# Fitting a minibinder to a lysine-rich face of cysteine desulfurase

A surface lined with lysines poses an awkward chemical problem. Their charges are flexible and well solvated, so a binder has to repay the cost of displacing water with well-placed partners. The site on this target, a cysteine desulfurase from Aerococcaceae, combined such lysines with polar strands, glycine-containing loops and exposed leucines.

The target sequence was: MAFVEQAKLAGFDRVFKVSPNCKPYTLRDNGFVETKGGNYLYKRELKSTHRSGLVLKVTVDHEIEVLKISLVTSNGLQTVNVNNLANNEMVKEKINFIFDGFIDRNVLVEL

The starting minibinder, of 93 residues, was: SFPSGLSPAEVFVNTIAAMPELLEDYDVEIEDVFKYAEKEAGASVDSPEFNKKFADDPEALKKLLVKSIVEVHGGANEELINKARDEFDRFYN

Predicted structure:
Amino acid sequence: MAFVEQAKLAGFDRVFKVSPNCKPYTLRDNGFVETKGGNYLYKRELKSTHRSGLVLKVTVDHEIEVLKISLVTSNGLQTVNVNNLANNEMVKEKINFIFDGFIDRNVLVEL
Amino acid sequence: SFPSGLSPAEVFVNTIAAMPELLEDYDVEIEDVFKYAEKEAGASVDSPEFNKKFADDPEALKKLLVKSIVEVHGGANEELINKARDEFDRFYN
């Protein structure tokens, strides 16, 4: 998956870009950690009553200009489209809550 | 066949699955490693053709693994290469 200016998580209609107000401290304050590659990685395990074993990943590049958004299995081997999961409503709700928080805290802007 | 009793595909997949934090630290997506490797090999990892291609050539499989990681990373990286080789040898044996 390549870094893009406008990212859409598979299975969602929402489109995001990195907020123009997003700075390194913004990312650190919102649970991103700097990788050895110099980028910023957010990982969140999504726990639900159905135990999906899913991890939401958001990566922002070292220049804080482009991003990647993906949902993966906990072992990291497969990218998941949430619409292929049975009983996915709580997982979708958790993901949207995280996105809304990123908008509120100047990590992302929604297009 | 491989000494471990694992197929070439199993060794390839298990090796990658044993280094997720290091791959992540260098922004190497596991799915991209598989996509590169499948394109390079001309066969899906899930296919019998992949196993047939590497059944008698574990060194070619190891080279494919290392090349796939290096190309997805965008350059040679000693830590990634050494980890991949070590894990490959562990699952191969």
């Amino acid at each position: 998956m390549a870094f893009v200016e406008q990212a859409k998580l598979a299975g969602f209609d929402r489109v995001f870009k990195v907020s123009p107000n997003c700075k390194p401290y913004t990312l650190r304050d919102n649970g991103f950690v700097e990788t050895k590659g110099g980028n910023y990685l957010y990982k969140r395990e999504l726990k639900s009553t159905h135990r999906s074993g899913l991890v939401l990943k958001v990566t922002v590049d070292h220049e804080i200009e482009v991003l990647k958004i993906s949902l993966v299995t906990s072992n990291g081997l497969q990218t998941v489209n949430v619409n292929n999961l049975a009983n996915n409503e709580m997982v979708k709700e958790k993901i949207n809550f995280i996105f809304d928080g990123f908008i509120d805290r100047n990590v992302l802007v929604e297009l | 066949s491989f000494p471990s009793g694992l197929s070439p595909a199993e060794v390839f997949v298990n090796t990658i699955a044993a280094m997720p934090e290091l791959l992540e630290d260098y922004d190497v997506e596991i799915e991209d490693v598989f996509k590169y490797a499948e394109k390079e090999a001309g066969a899906s990892v899930d296919s019998p053709e992949f196993n047939k291609k590497f059944a008698d050539d574990p060194e070619a499989l190891k080279k494919l693994l290392v090349k796939s990681i290096v190309e997805v990373h965008g350059g040679a990286n000693e830590e990634l290469i050494n980890k991949a080789r070590d894990e490959f040898d562990r699952f191969y044996n």

Every structure and outcome here came from a prediction model and its assessment of the interface, not from measurement.

The binder met the target mainly through the end of helix 1, the following loop and helix 2. Its acidic residues faced target K36, K43, K57 and K68, while its A17, I30 and F34 gathered around target L77. All mutations were in the binder, and each mutant was built on and compared with the reference, the best design up to that point.

## The acidic stretch from helix 1 into helix 2

D25V changed a helix 1 aspartate that lay against target K36 and made main-chain hydrogen bonds with target K36 and G37. The mutant ranked far worse than the starting design and had no reliable pose. Valine keeps the same backbone groups, so the cause may have been the lost charge or the branching next to the main chain.

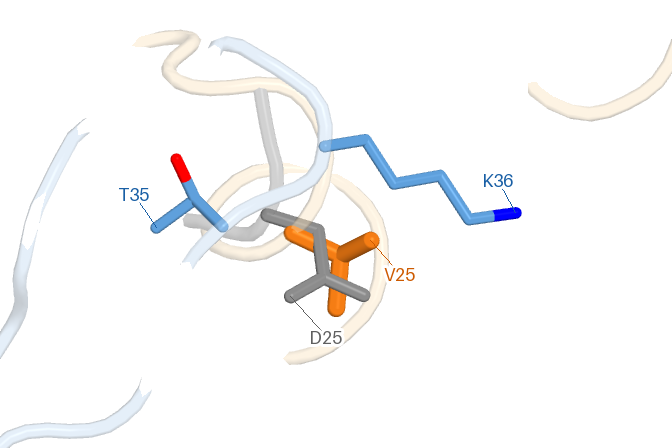
D25V beside target T35 and K36, with the old side chain in gray, the new one in orange and target residues in blue. Only one of the repeated predictions is pictured each time, with dashes for its possible hydrogen bonds; the text follows the consensus of the predictions, so the two can differ.

D27Q and I30E came together. In the binder's loop, D27 had hydrogen-bonded to target T35 and N39, while I30 in helix 2 rested on target G76 and L77. Predicted binding was far weaker, and the binder could not be placed with confidence. Either a longer loop residue or a charge beside the leucine could have been responsible.

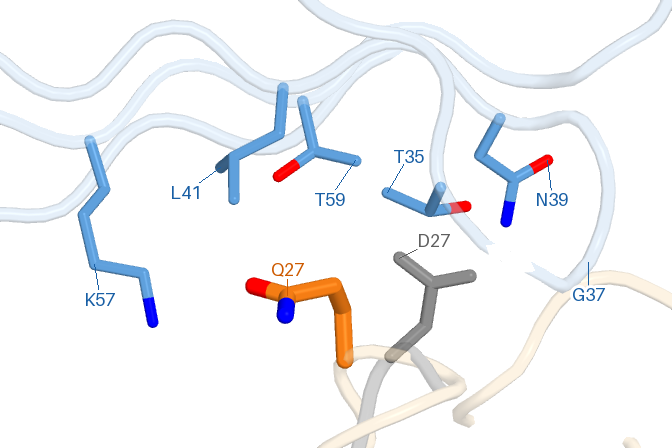
D27Q with target T35, G37, N39 and L41.

E29F replaced the loop glutamate that formed salt bridges with target K57 and K68. It scored below the reference, with no dependable pose. An aromatic ring was probably a poor substitute for a carboxylate between these lysines.

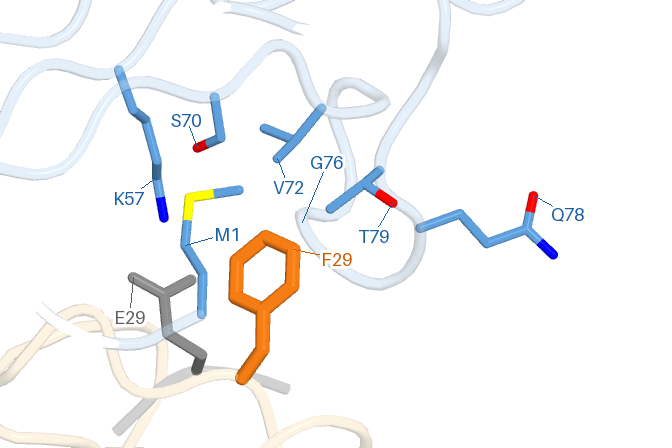
E29F with target K57, S70, V72 and G76.

D32Y altered a helix 2 aspartate that hydrogen-bonded to the backbone of target M1. This mutant was predicted to bind worse, and its placement was uncertain. Tyrosine presumably could not reproduce the short polar contact.

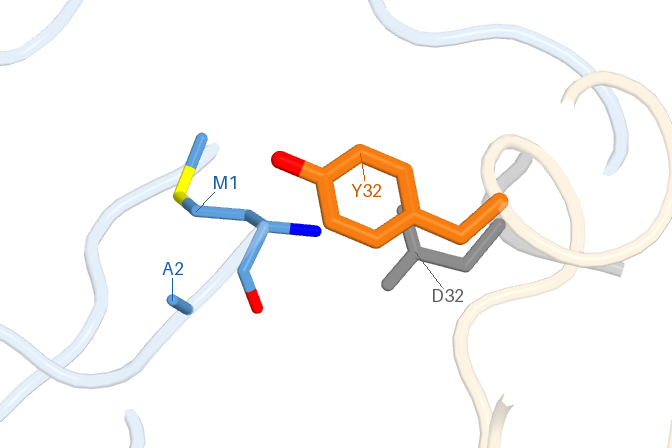
D32Y beside target M1 and A2.

E24P was paired with E71D. Binder E24 had lain against target L41 and K43 and formed salt bridges with K43 and K57, whereas E71 in helix 4 had no consistent partner. The pair ranked worse and gave no trustworthy pose. Proline removes the charge and can distort a helix, making it the likelier cause, though it was not tried alone.

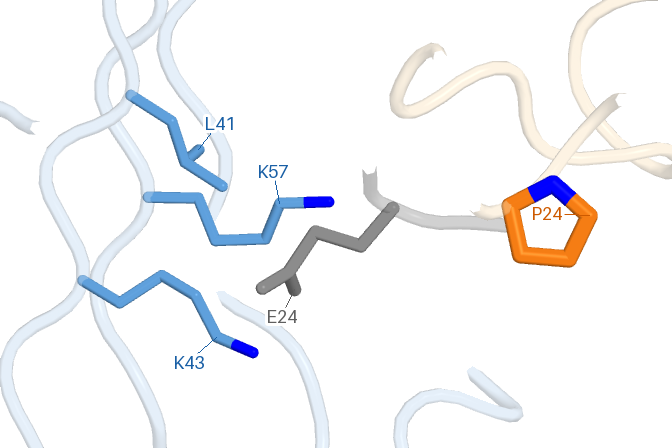
E24P with target L41, K43 and K57.

L22W and E29S changed a helix 1 leucine that grazed target K36 and the glutamate that bridged target K57 and K68. The mutant scored far below the reference, without a convincing pose. Lost charge pairing, the bulk of tryptophan or both may have contributed.

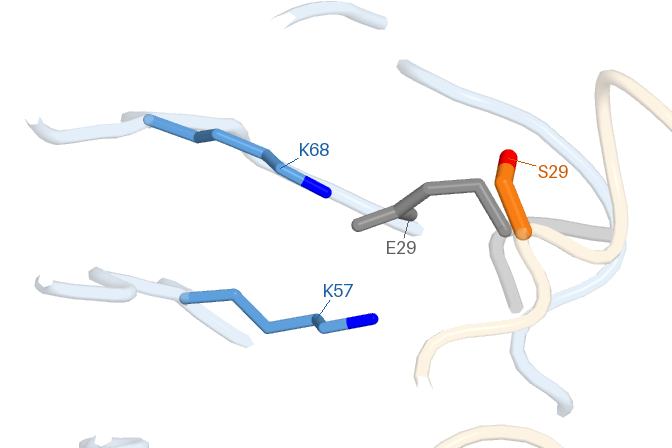
E29S with target K57 and K68.

L22R and D25P both fell beside target K36, which L22 brushed and D25 held through its backbone. Predicted binding was much weaker, and no clear pose emerged. Arginine might repel the lysine, and proline lacks a backbone NH, but their effects could not be separated.

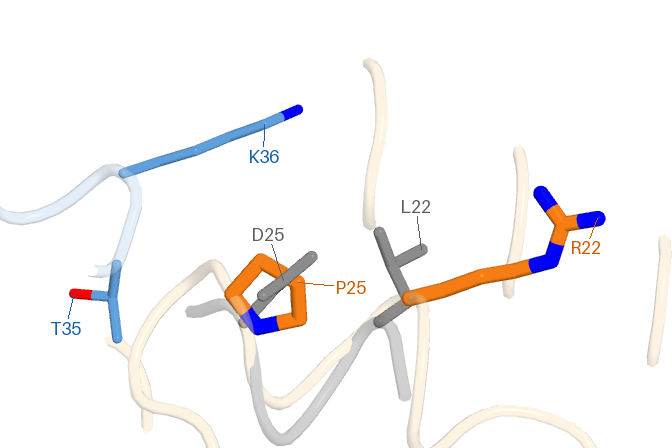
D25P and L22R near target T35 and K36.

## The binder's loop at target N39

Y26D and D27K replaced the tyrosine resting on target K36 and the aspartate bonded to target T35 and N39. The mutant ranked far worse and could not be docked reliably. Plausibly it suffered from losing the ring, from bringing a long cation toward target lysines, or from both.

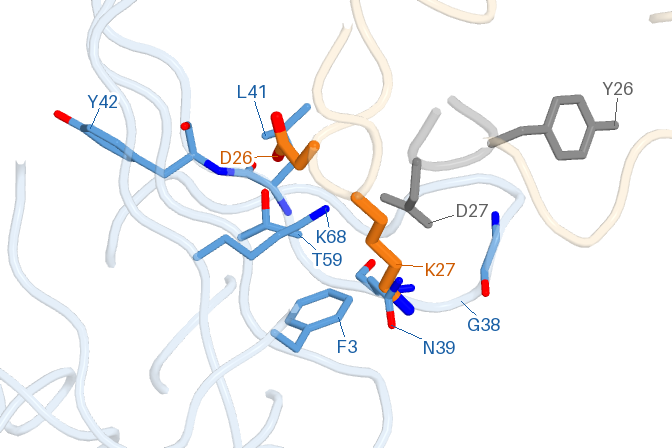
D27K and Y26D laid onto the earlier design's pose, with target F3, G37, N39 and K68.

D27E kept the charge at target T35 and N39 but added a methylene. It was predicted to bind far worse, leaving no credible pose. Charge alone was therefore insufficient, and the position appeared to have little room for extra length.

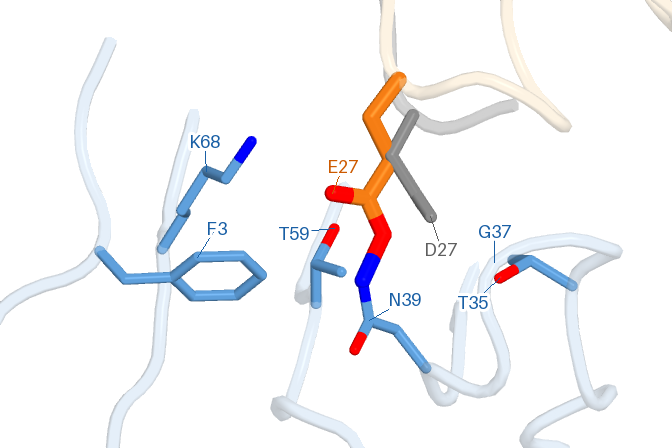
D27E with target F3, T35, N39 and K68.

D27S put a small, neutral hydroxyl in place of the same aspartate at target T35 and N39. It scored above the starting design and became the reference. S27 kept a hydrogen bond to target N39, touched F3 and bonded through its backbone to K68. Binder D25 gained a backbone bond to target T35 and a salt bridge with K36, while losing its main-chain bond to that lysine. Binder Y26 settled against target G37, and E24 lost its bridge to target K57. The smaller residue seemed to let the whole segment reseat.

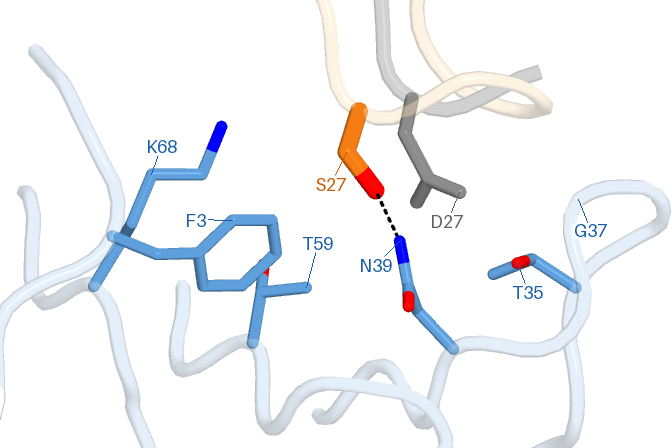
D27S with target F3, T35, N39 and K68.

## Helix 1 and its loop along the target's strands

E24Q neutralized the glutamate that lay on target L41 and paired with K43. Predicted binding was far weaker, with no well-defined pose. Because glutamine is nearly the same shape, this pointed to the negative charge as the important feature.

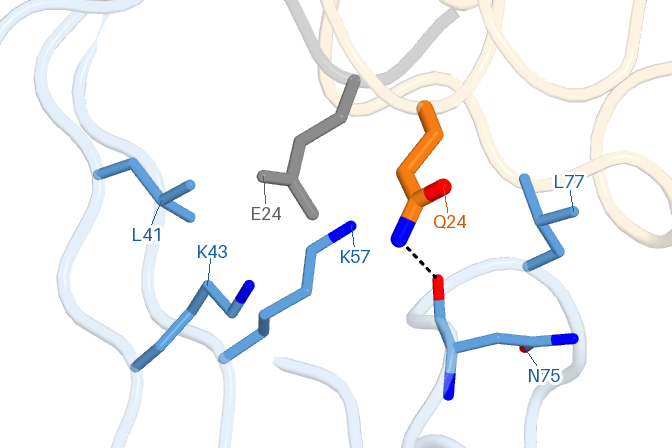
E24Q with target L41, K43 and K57.

E24D shortened that same acid, and the accompanying E31Q neutralized a helix 2 glutamate that touched and hydrogen-bonded to target T79. The mutant ranked better, and both mutations were carried forward. D24 stayed against target L41 and paired with both K43 and K57, while Q31 bonded to the backbone of target L77. Binder V13 also met target L77, although D25 lost its salt bridge to target K36. The shorter acid may have fitted better between the lysines, but neither mutation could be credited alone.

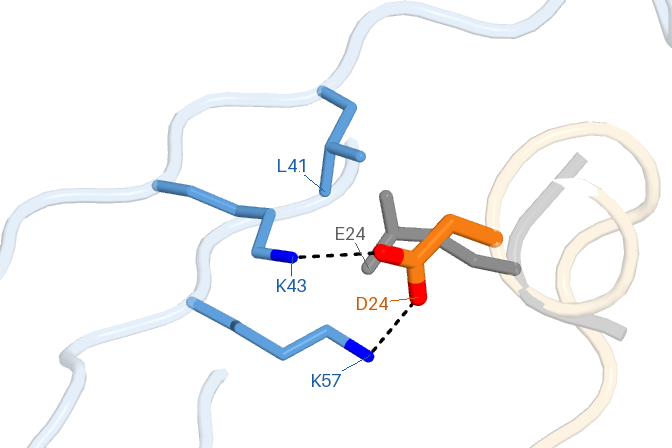
E24D with target L41, K43 and K57.

V13I and D25Y enlarged two helix 1 residues, the valine on target L77 and the aspartate running along target T35, K36 and G37. The result scored far below the reference, and its pose was unresolved. The earlier D25V result made position 25 the stronger suspect, without clearing isoleucine.

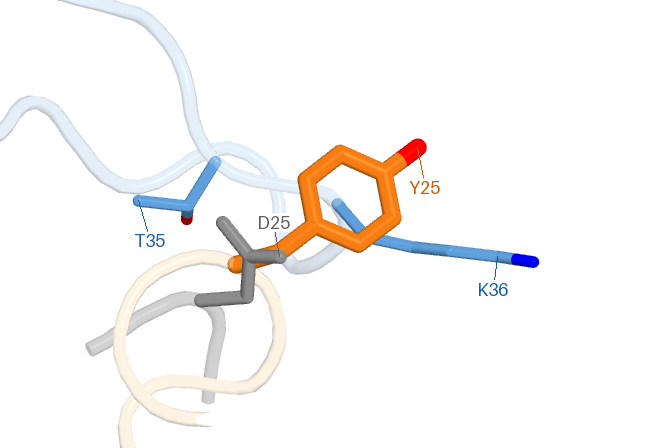
D25Y beside target T35 and K36.

S27D was combined with R85E. The serine had contacted target F3, N39 and K68, while R85 in helix 5 had no lasting contact. This mutant was predicted to bind worse. D27 bonded to target N39 and formed a salt bridge with K68, and E85 stayed off the interface. However, binder D25 lost its bond to target T35, Y26 left target G37, and E29 lost its bridge to target K57. The aspartate may have shifted the loop, though an indirect effect of R85E was also possible.

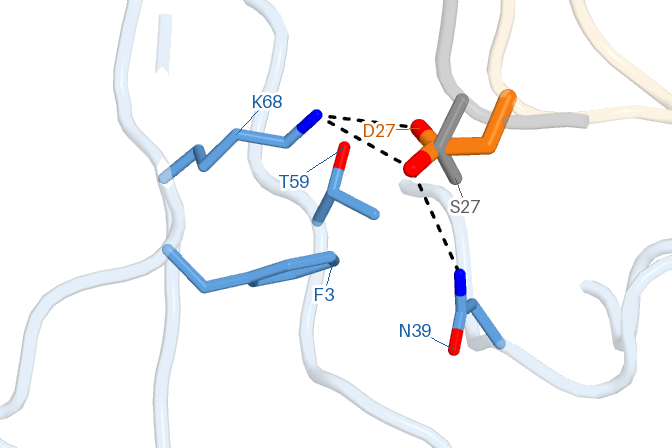
S27D with target F3, N39, T59 and K68.

## The target loops around N75 and K36

P20N replaced a helix 1 proline that made no persistent contact with the target. Predicted binding was stronger, and this mutant became the reference. N20 lay against target N75 and hydrogen-bonded to the backbones of S74 and N75, while binder D24 gained packing against target K43. The likely advantage was an amide able to engage exposed main chain, perhaps helped by a less constrained binder backbone.

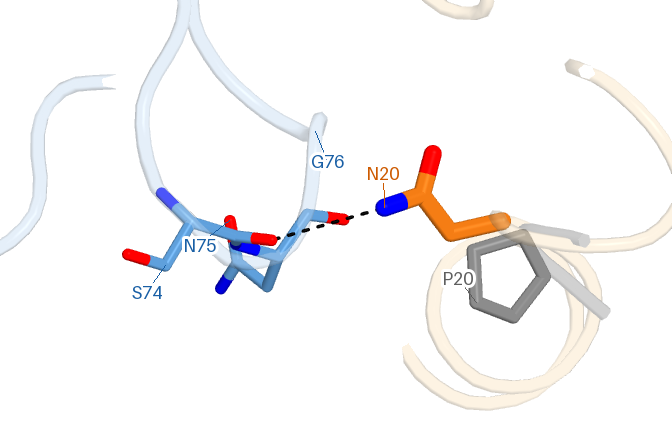
P20N with target S74, N75 and G76.

D25S and Y26E changed neighbours that together covered target T35, K36 and G37. The pair ranked far worse, with no reliable placement. Moving the acid along by one position and removing the ring probably spoiled the fit around the lysine, though each mutation's share was unknown.

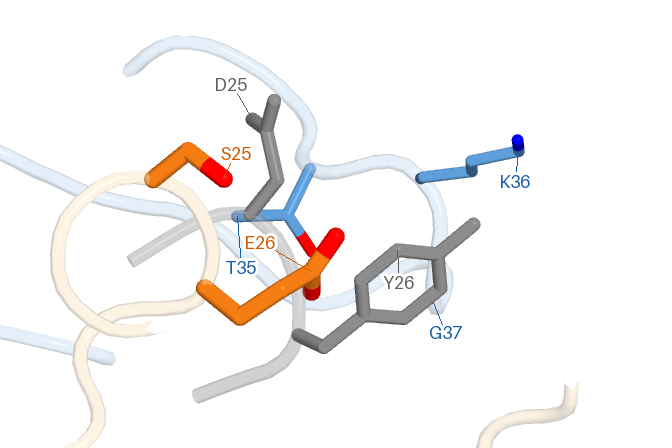
D25S and Y26E with target T35, K36 and G37.

V13L and S27D altered the valine against target L77 and the serine at target F3, N39 and K68. The mutant scored above the reference and replaced it. L13 only skimmed target L77, but binder I16 now packed there. D27 touched and hydrogen-bonded to target T35 and N39 and also bonded to the G37 backbone. Binder D25 regained its salt bridge with target K36 but lost its bond to T35. Also lost were the N20 bond to target N75 and the D24 packing on target K43.

S27D had thus appeared in mutants with opposite outcomes. Leucine, the presence of N20 or the absence of R85E might have made the difference, and the contacts did not settle which.

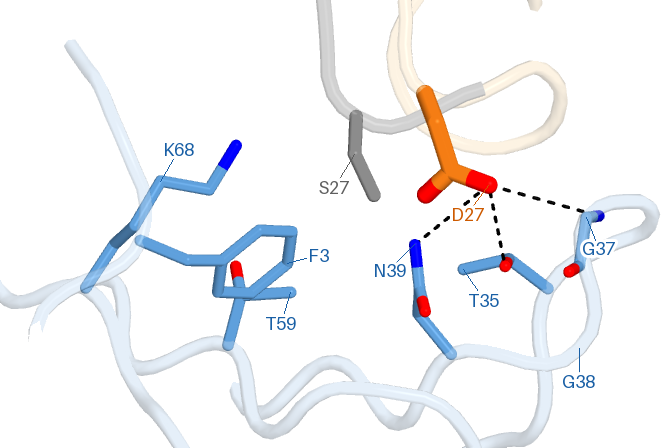
S27D with target T35, G37, N39 and K68.

## Glutamates facing target K36 and K68

E79Q removed a helix 5 charge that had paired with target K36 in the starting design but by now only grazed it. The mutant ranked about the same and was not kept. Q79 made similarly slight contact, suggesting that this charge had become peripheral.

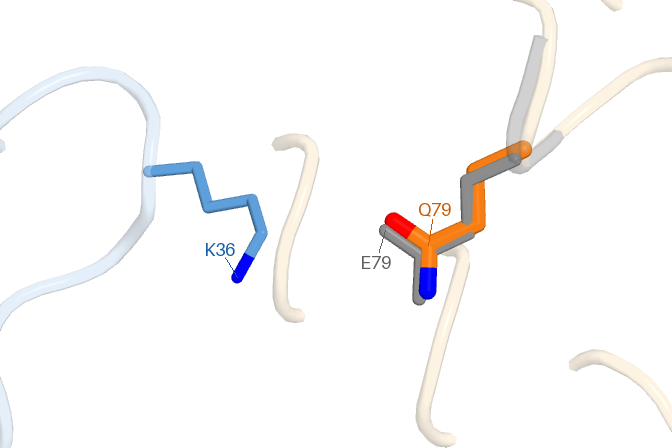
E79Q near target K36.

E29A truncated the loop glutamate, which at this stage formed a salt bridge with target K68. It scored below the reference. Alanine made no stable contact with the target, so the missing ion pair was the simplest explanation.

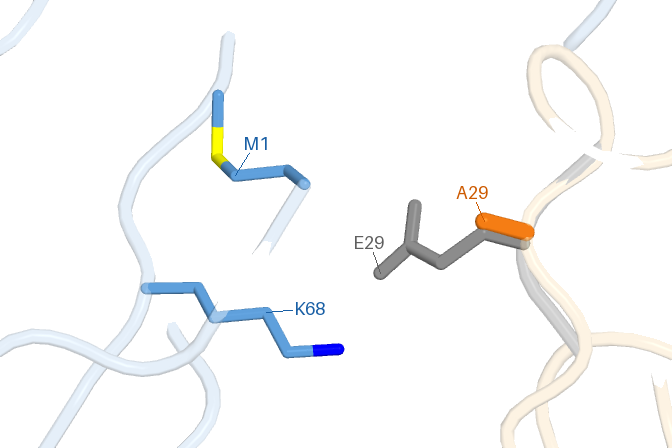
E29A with target M1 and K68.

## The interface as a whole

The best design was the reference established by V13L and S27D, and it was predicted to bind far better than the start, with a confidently modelled interface. It carried V13L, P20N, E24D and E31Q, with position 27 back at aspartate.

Its sequence was: SFPSGLSPAEVFLNTIAAMNELLDDYDVEIQDVFKYAEKEAGASVDSPEFNKKFADDPEALKKLLVKSIVEVHGGANEELINKARDEFDRFYN

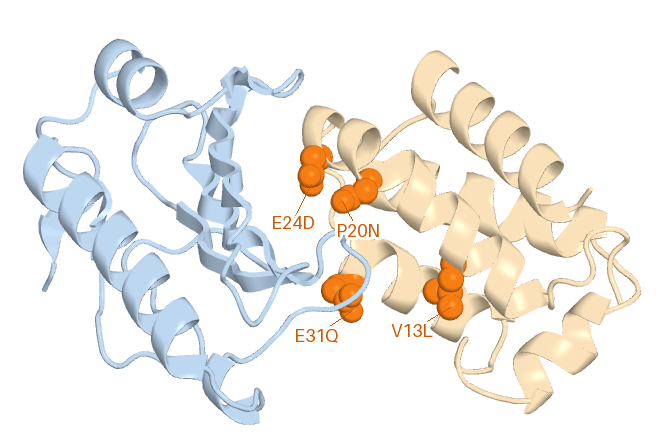
The final complex, with the target in pale blue, the binder in pale orange and side chains that differ from the start as orange spheres.

The predictions favored precisely placed acids on the binder. Position 24 needed a carboxylate facing target K43 and K57, and position 29 did best as a glutamate within reach of target K68. Every mutant lacking D25, beside target K36, ranked far worse. Position 27 suited a short polar residue, serine or aspartate depending on context, that could hydrogen-bond to target N39. At position 20, asparagine was preferred to proline beside the backbone of target S74.

The best design also surrounded target L77 with nonpolar I16, A17, I30 and F34, bonded Q31 to that leucine's backbone, laid Y26 on target K36 and paired E21 with target K43. None of those binder residues was tested alone, so their roles rested mainly on the modelled structure.

The predictions disfavored neutralizing position 24, lengthening position 27, removing the acid at 25 or 29, and placing tyrosine at 32. Less certainly, since the evidence came from double mutants, they also argued against proline at 24 or 25 and against acids in place of Y26 or I30.